# Fitting a Nanobody to a Charged, Greasy Patch on Methionyl-tRNA Formyltransferase

## The site and the starting design

The target is methionyl-tRNA formyltransferase from Bacillota, in a sequence that may be only one domain of the enzyme. The site poses a mixed chemical problem. Acidic glutamates, basic lysines and an arginine sit close to exposed methionine, leucine and valine, so a binder must match charges of both signs while also covering nonpolar surface.

All structures and binding effects described here are computed predictions; none has been measured in a laboratory.

Target sequence: MNIEIEPLFTERVDFDTFSKSDLRAVKIVNCEEVPKSSKLLKFTLDDGTNDERIILSGIKEFYRPEELIGKNVIAILNLPPRNMMGMESNGMLLSFECKVDGKEIVKLSFIDDGVIPGSKLY

Starting nanobody, the first baseline: DVQLVESGGGLVQPGGSLRLSCAASGDISSIYTMGWYRQAPGKQRELVATIYSDGSTWYADSVKGRFTISRDNAKNTVYLQMNSLRPEDTAVYYCNARSGPYIDDRIDYWGQGTLVTVSS

The predicted pose of the binder on its target:
């Protein structure tokens, strides 16, 4: 069994650079397949504000939408918006990856149900 | 859009060496990893070696100490130096490039493959 995990860092980052990433707990309020896409799921997220946040993610092969609704995950919220399949994606859900015998294993950053949406990750 | 062209495959005797090349062109600034896979007849494609954007590498146990992956950034080319070749290394070798590292826009690019035959 061959397990590939990306090697640890070769450069250190200073705290000011790290702190520019706005990392938050978000709750998955809804998740749905994107028509005509083999890879994308559309996430409707509670980010602790009054507005719904939309993020698209290429993890369809690893999860069914129904198993994700109600879960809390970590997201970076302050990436520039991107247009994907005609929709605006505002941030990115964080995931873990490794490969086992060349097969990709991807897991979302699920967190404790007690974490309040919008809580900042330090 | 990224195009990958492999070269360097061929017929070699056991114990011999070959150097595979994979030239990348197009939108290469988006590439996070490049690597080599191989597929023997009747077998699933398997990952052989990976080189990451920071130059770090990974090797499958079956090739450690015999194969070396390297990159020439000026030529946008990745190499696989294969030494001490064995009959079980016989396969079509495929170059892979993956945009990285963000899951929401990850794209795999593949070359057409180059055949390596290790036979006496």
């Amino acid at each position: 069994m061959n397990i590939e995990i990306e090697p640890l860092f070769t450069e250190r980052v200073d705290f000011d650079t790290f702190s520019k990433s706005d990392l938050r707990a978000v709750k998955i309020v809804n998740c749905e397949e994107v028509p005509k896409s083999s890879k994308l799921l559309k996430f409707t997220l509670d980010d602790g504000t009054n507005d719904e946040r939309i993020i698209l993610s290429g993890i369809k092969e690893f999860y069914r939408p129904e198993e994700l609704i109600g879960k809390n995950v970590i997201a970076i919220l302050n990436l520039p918006p991107r247009n994907m399949m005609g929709m605006e994606s505002n941030g990115m859900l964080l995931s873990f990856e490794c490969k086992v015998d060349g097969k990709e294993i991807v897991k979302l950053s699920f967190i404790d149900d007690g974490v309040i949406p919008g809580s900042k990750l330090y | 859009d990224v195009q990958l062209v492999e070269s360097g495959g061929g017929l070699v005797q056991p114990g011999g060496s070959l150097r595979l090349s994979c030239a990348a062109s197009g939108d290469i600034s988006s590439i996070y990893t490049m690597g080599w896979y191989r597929q023997a007849p009747g077998k699933q494609r398997e990952l052989v070696a990976t080189i990451y954007s920071d130059g770090s590498t990974w090797y499958a146990d079956s090739v450690k100490g015999r194969f070396t992956i390297s990159r020439d950034n000026a030529k946008n080319t990745v190499y696989l130096q294969m030494n001490s070749l064995r009959p079980e290394d016989t396969a079509v070798y495929y170059c892979n490039a993956r945009s990285g590292p963000y899951i929401d826009d990850r794209i795999d690019y593949w070359g057409q493959g180059t055949l390596v035959t290790v036979s006496s």

Residues are numbered sequentially along each chain. In the nanobody, CDR1 and CDR2 face the target's N-terminal segment, where W58 covers N2, I3 and E4, while Y32, T50 and Y52 hydrogen-bond to E4 or E6. CDR3 lies over the strands: R98 and R106 pair with E97 and E104, D104 and D105 pair with R82, Y102 touches M92, and I103 touches I59 and V106.

## The CDR3 tip and position 52

The first candidate carries Y52R, Y102I, I103M and D104Y. Regarding the target, it is predicted to be a far worse binder than the baseline, which stays as it was. The baseline's Y52 hydrogen-bonds to E4, and its D104 forms a salt bridge with R82. The candidate has no reliably modelled position on the target, so its new contacts cannot be read. Losing the negative charge opposite R82 probably hurts, though four changes came together.

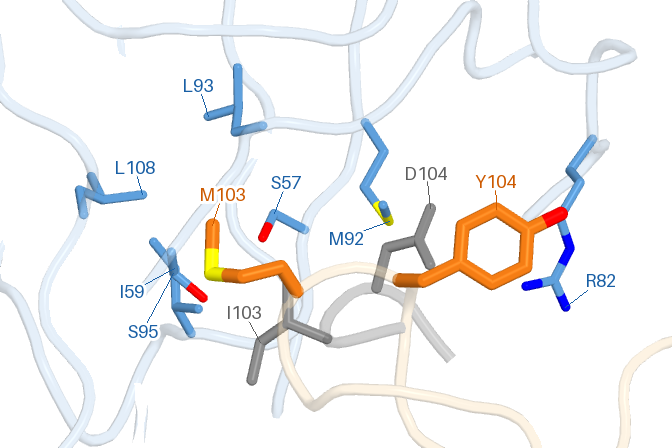
Substitutions D104Y and I103M near target residues S57, I59, R82, M92, L93, S95 and L108, with the old side chains gray, the new ones orange and the target's residues blue. Each close-up shows one of several predicted models, with close polar atoms joined by dashes; the description keeps to bonds found in a majority of the models.

The next candidate combines Y52F, S53R, Y102A and I103S. When these are introduced into the baseline, predicted binding to the target improves, and all four are carried forward. F52 gives up the hydrogen bond to E4 but lies against E4, E6 and P7. A102 loses the contact with M92 and makes a backbone hydrogen bond to R82. S103 leaves I59 and V106 for a slight contact with R82 and M84. R53 has no steady contact, and the binder's D54 now sits near E6, an unfavorable pairing of like charges. These contacts do not explain the gain.

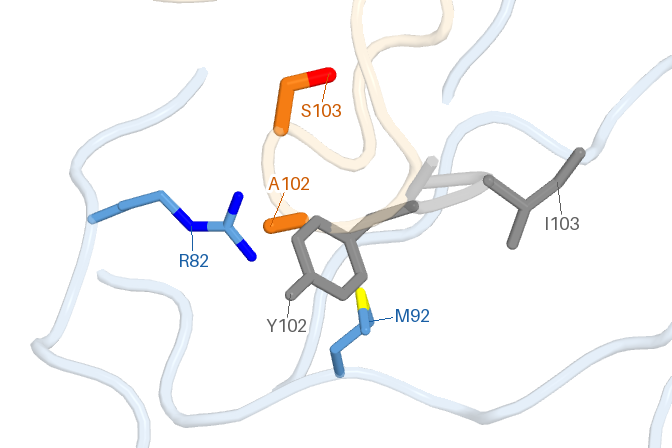
Substitutions I103S and Y102A near target residues R82 and M92, with the old binder laid onto the new pose.

## CDR1 and the base of CDR3

Now come Y32R, T50R, D105Y and R106K. For this candidate, predicted target affinity versus the baseline is much lower, and the baseline is kept. There, Y32 bonds to E6, T50 to E4, and R106 pairs with E97 and E104, while D105 makes only light contact with K39 and M84. The candidate's placement is too uncertain to show what replaces them. Two new arginines near glutamates look sensible on paper, so the contacts leave this loss unexplained.

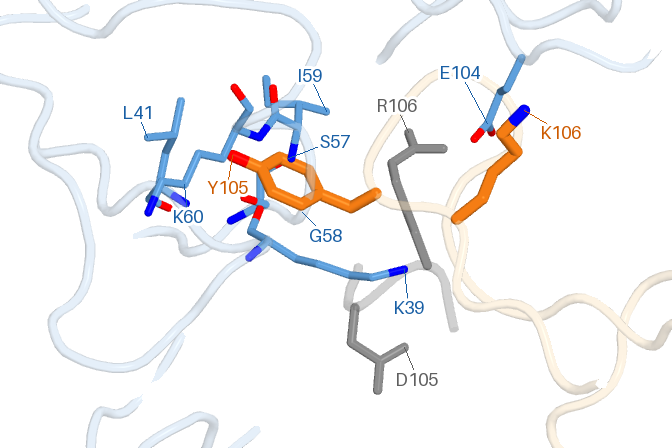
Substitutions R106K and D105Y near target residues K39, L41, S57, G58, I59, K60 and E104, with the variant laid onto the earlier design's pose.

The following candidate has F52I, T57Y, R98H and A102G. If you make these substitutions in this binder, predicted binding to the target goes down sharply, so none is kept. The baseline's F52 covers E4, E6 and P7, T57 grazes P7, R98 pairs with E97 and E104, and A102 bonds to R82 through its backbone. Again, the model settles on no dependable pose. Isoleucine lacks phenylalanine's aromatic ring, which may contribute, but the four effects cannot be separated.

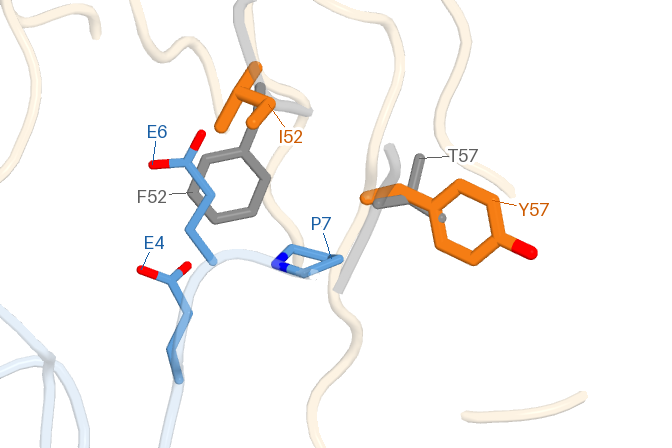
Substitutions F52I and T57Y near target residues E4, E6 and P7, with the variant laid onto the earlier design's pose.

Next is the pair I31F and Y32H. Were the binder to take these on, the expected result would be an improvement in binding, and both join the baseline. Y32 touches and hydrogen-bonds to E6, whereas H32 hydrogen-bonds to E97. Elsewhere, A102 gains contact with V106, the S103 side chain bonds to the backbone of L93, and D105 reaches L40. F31, like I31, has no steady contact. A smaller polar ring beside an acid plausibly helps, but neither substitution is tested alone.

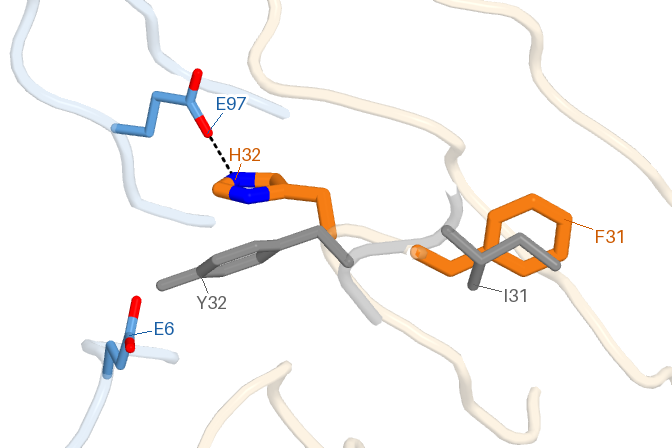
Substitutions Y32H and I31F near target residues E6 and E97.

## CDR2 against the N-terminal segment, with CDR3 alongside

This candidate makes F52Y and S103W. Regarding the target, it is predicted to be a far worse binder than the baseline, which does not change. Y52 gains a hydrogen bond to E4 and keeps E6 and P7. W103 keeps its backbone pairing with G58 and covers I59, S95, E97 and V106, but loses the bonds to S57 and to the backbone of L93. H32, A102 and D105 also lose their contacts with E97, V106 and L40. Tryptophan's bulk probably disturbs the loop.

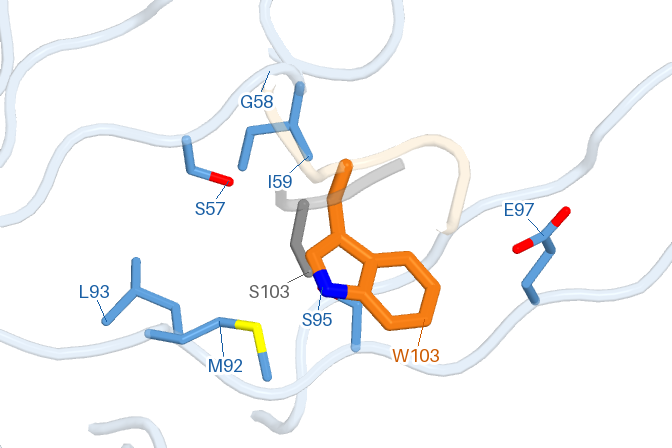
Substitution S103W near target residues S57, G58, I59, M92, L93, S95 and E97.

F52Y returns, this time with W58S. When the two are introduced into the baseline, predicted binding to the target is greatly weakened, and both are dropped. W58 covers N2, I3 and E4, and its side chain bonds to the backbone of I3; S58 keeps only a hydrogen bond to E4. Y52 still touches E6 and P7 but not E4, and T50 loses its contact surface with E4. The likely reason is the loss of a large aromatic side chain, although F52Y may add to it.

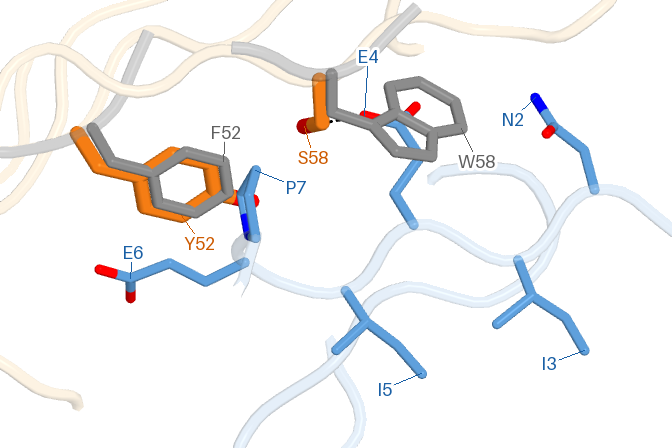
Substitutions F52Y and W58S near target residues N2, I3, E4, I5, E6 and P7.

The next pair is H32Y and D54E. For this candidate, predicted target affinity versus the baseline is lower, and H32 and D54 remain. H32 bonds to E97, while Y32 finds no steady partner. Position 54 hardly changes, since aspartate and glutamate both place a negative charge near E6. The lost bond to E97 is the clearest candidate for the cause.

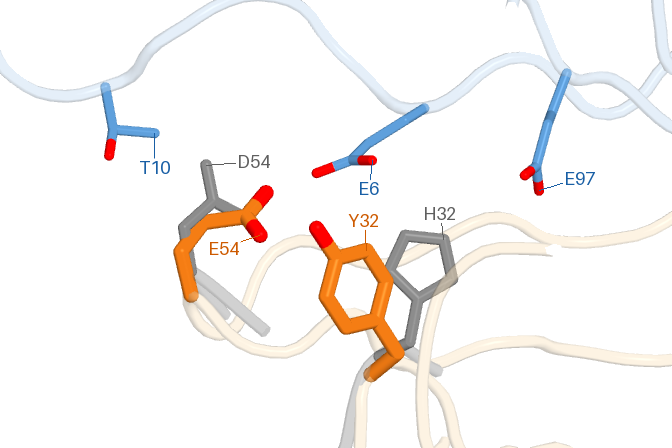
Substitutions D54E and H32Y near target residues E6, T10 and E97.

## The two ends of CDR3

Here the substitutions are R98L and D105Y. If you make them in this binder, predicted binding to the target goes up, and both are carried forward. R98 pairs with E104 but sits near the like-charged K99; L98 only brushes K99. D105 pairs with K39 and touches L40 and M84; Y105 gives up the salt bridge and keeps the other two. An aromatic ring plausibly suits L40 and M84 better than a charged group does, though the pair's effects are not separated.

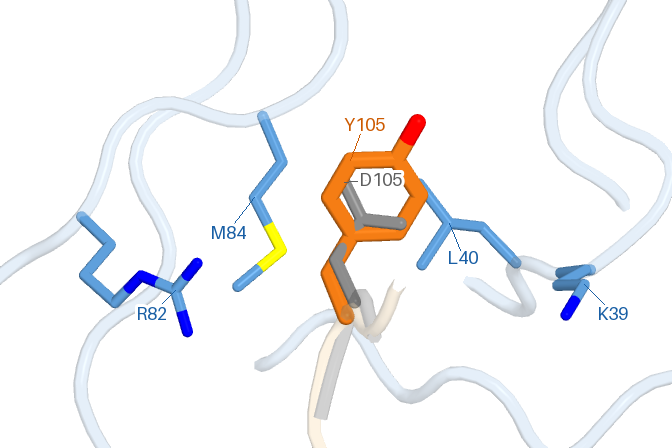
Substitution D105Y near target residues K39, L40, R82 and M84.

A four-part candidate follows: F52Y, S56G, S103I and Y105D. Were the binder to take these on, the expected result would be a large loss of binding, and the baseline holds. Y52 regains its bond to E4, but G56 scarcely meets P7. I103 keeps its backbone bonds to S57 and G58 and touches I59 and M92, yet loses the side-chain bond to the backbone of L93. D105 still touches L40 and M84, and L47 loses G102. Isoleucine's inability to replace serine's polar bond may matter.

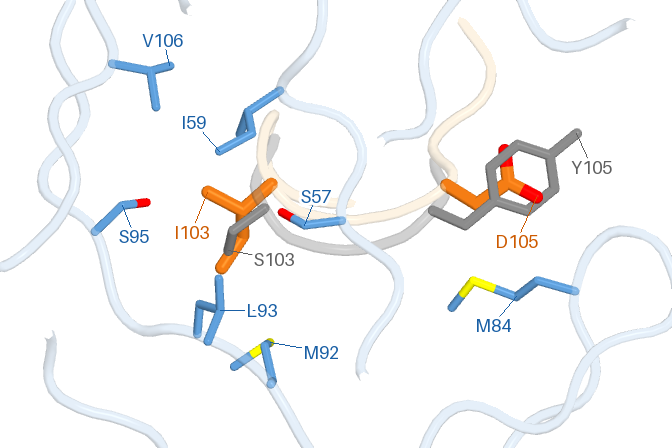
Substitutions S103I and Y105D near target residues S57, I59, M84, M92, L93, S95 and V106.

## The CDR2 edge

F52Y and S56G now appear without the CDR3 changes. Regarding the target, this variant is predicted to be a worse binder than the baseline, which stands. Y52 again bonds to E4, G56 has only slight contact with P7 and T10, D54 gains a backbone bond to T10, and L47 loses G102. Glycine offers no side chain to cover P7, a plausible cost. The loss is smaller than in the previous candidate, which suggests that S103I and Y105D together add harm.

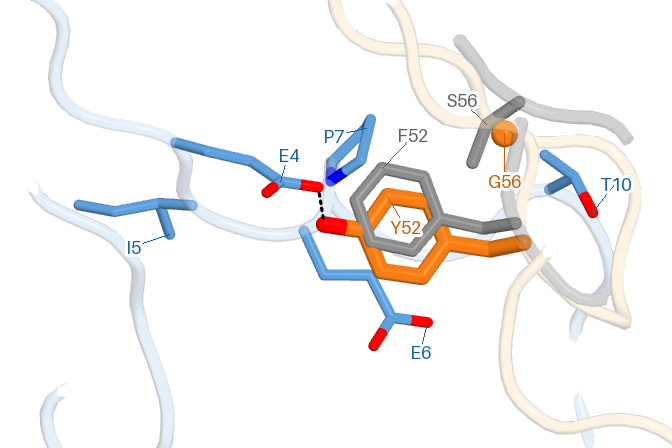
Substitutions F52Y and S56G near target residues E4, I5, E6, P7 and T10.

Next come D54T and L98P. When they are introduced into the baseline, predicted binding to the target is weakened, and neither is kept. D54 sits uncomfortably near E6 but hydrogen-bonds to T10; T54 has only faint contact with both. P98 loses the slight touch on K99, and the binder's D108 loses its salt bridge with K39. Removing a negative charge near E6 might have helped, but any relief evidently does not cover the losses.

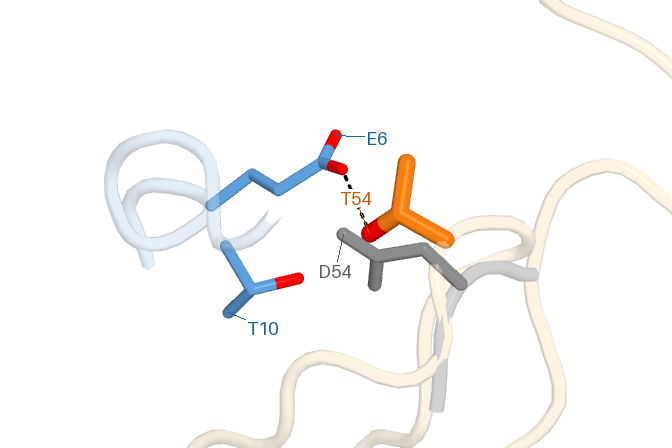
Substitution D54T near target residues E6 and T10.

## CDR3 over the strands

This candidate has S103N and D104K. Its predicted target affinity versus the baseline is lower, so S103 and D104 stay. N103 keeps its bonds to S57 and the backbone of L93, adds one to S95 and touches M92, but loses the backbone pairing with G58. K104 loses contact with G58 and M92, and swaps a salt bridge with R82 for a like charge nearby. That repulsion is the likeliest reason. A102 also loses its backbone bond to E97.

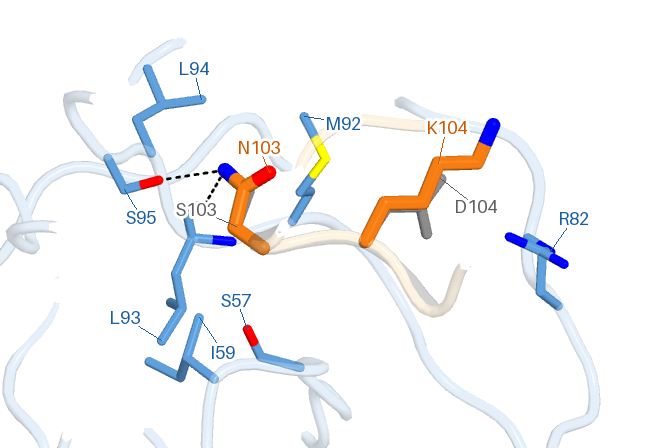
Substitutions S103N and D104K near target residues S57, I59, R82, M92, L93, L94 and S95.

F52Y, L98R, P101S and A102Y come together next. If you make them in this binder, predicted binding to the target goes down sharply, and the baseline is unchanged. Y52 bonds to E4 and R98 pairs with E97, but Y102 has no steady contact where A102 bonded to E97 and touched V106. S101 keeps a light touch on M92 and loses E97. H32, L47 and D108 lose E97, G102 and K39. Tyrosine may simply be too large at position 102.

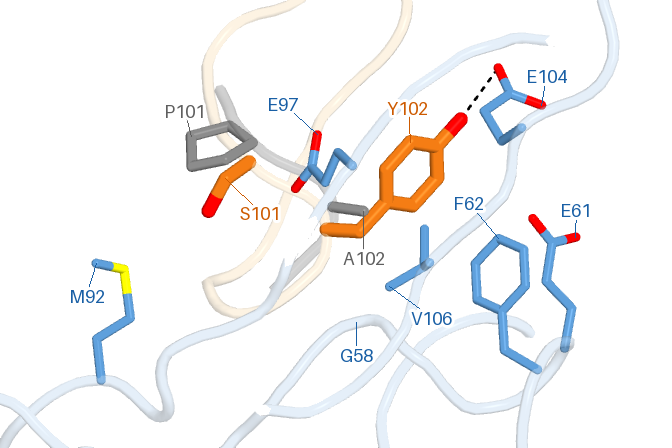
Substitutions A102Y and P101S near target residues G58, E61, F62, M92, E97, E104 and V106.

The last candidate pairs T50I with A102G. Were the binder to take these on, the expected result would be a large loss of binding, so both are rejected. I50 still touches E4 but cannot keep threonine's hydrogen bond, a plausible cost beside an acid. G102 keeps its backbone bond to E97 and loses V106. H32 and R106 gain contacts with E97, and Y105 gains a backbone bond to R82, while D108 loses K39. The gains do not rescue the prediction.

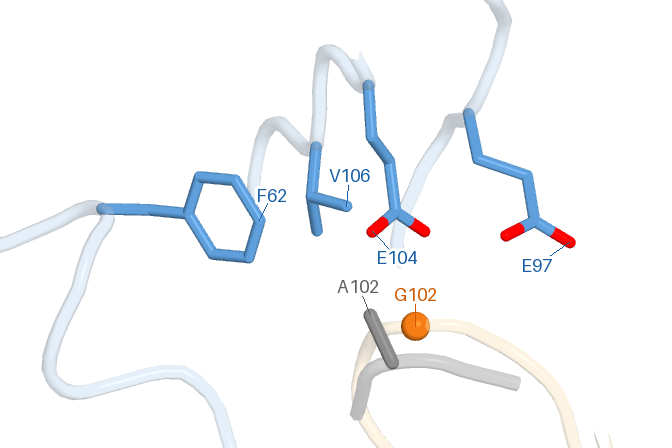
Substitution A102G near target residues F62, E97, E104 and V106.

## The complete interface

The best design is therefore the baseline that includes R98L and D105Y. It differs from the start by I31F, Y32H, Y52F, S53R, R98L, Y102A, I103S and D105Y, and is predicted to bind far better.

Final nanobody: DVQLVESGGGLVQPGGSLRLSCAASGDISSFHTMGWYRQAPGKQRELVATIFRDGSTWYADSVKGRFTISRDNAKNTVYLQMNSLRPEDTAVYYCNALSGPASDYRIDYWGQGTLVTVSS

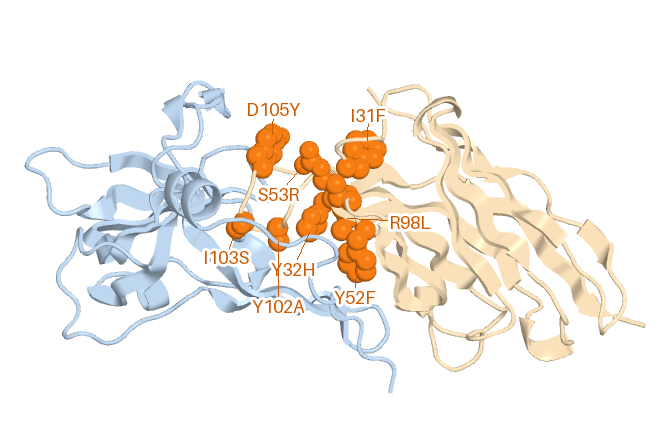
The whole final complex, with the target pale blue, the binder pale orange and the side chains that differ from the start shown as orange spheres.

## What this target wants from a binder

Against the N-terminal segment, the predictions favor aromatic cover with selected polar contacts. W58 spans N2, I3 and E4, and T50 adds a bond to E4. Phenylalanine is favored at 52: every candidate that restores tyrosine there loses, even when it regains a bond to E4, though never as a lone change. Serine at 56 and aspartate at 54 also look worth keeping, as does histidine at 32, which reaches E97.

In CDR3, the predictions favor small residues at 102 and 103. Alanine fits at 102, where glycine appears only in losing sets, and serine at 103 outlasts methionine, tryptophan, isoleucine and asparagine. Position 104 wants a negative charge facing R82. Tyrosine at 105 suits L40 and M84, but D105Y also appears in an early losing set, so its value may depend on its partners. Leucine at 98 is similarly unproven alone.

Avoid bulk at 102 and 103, positive charge at 104, and the loss of W58's broad surface. Above all, do not judge a substitution by one new contact: several candidates gain a bond to a glutamate and are still predicted to bind less well.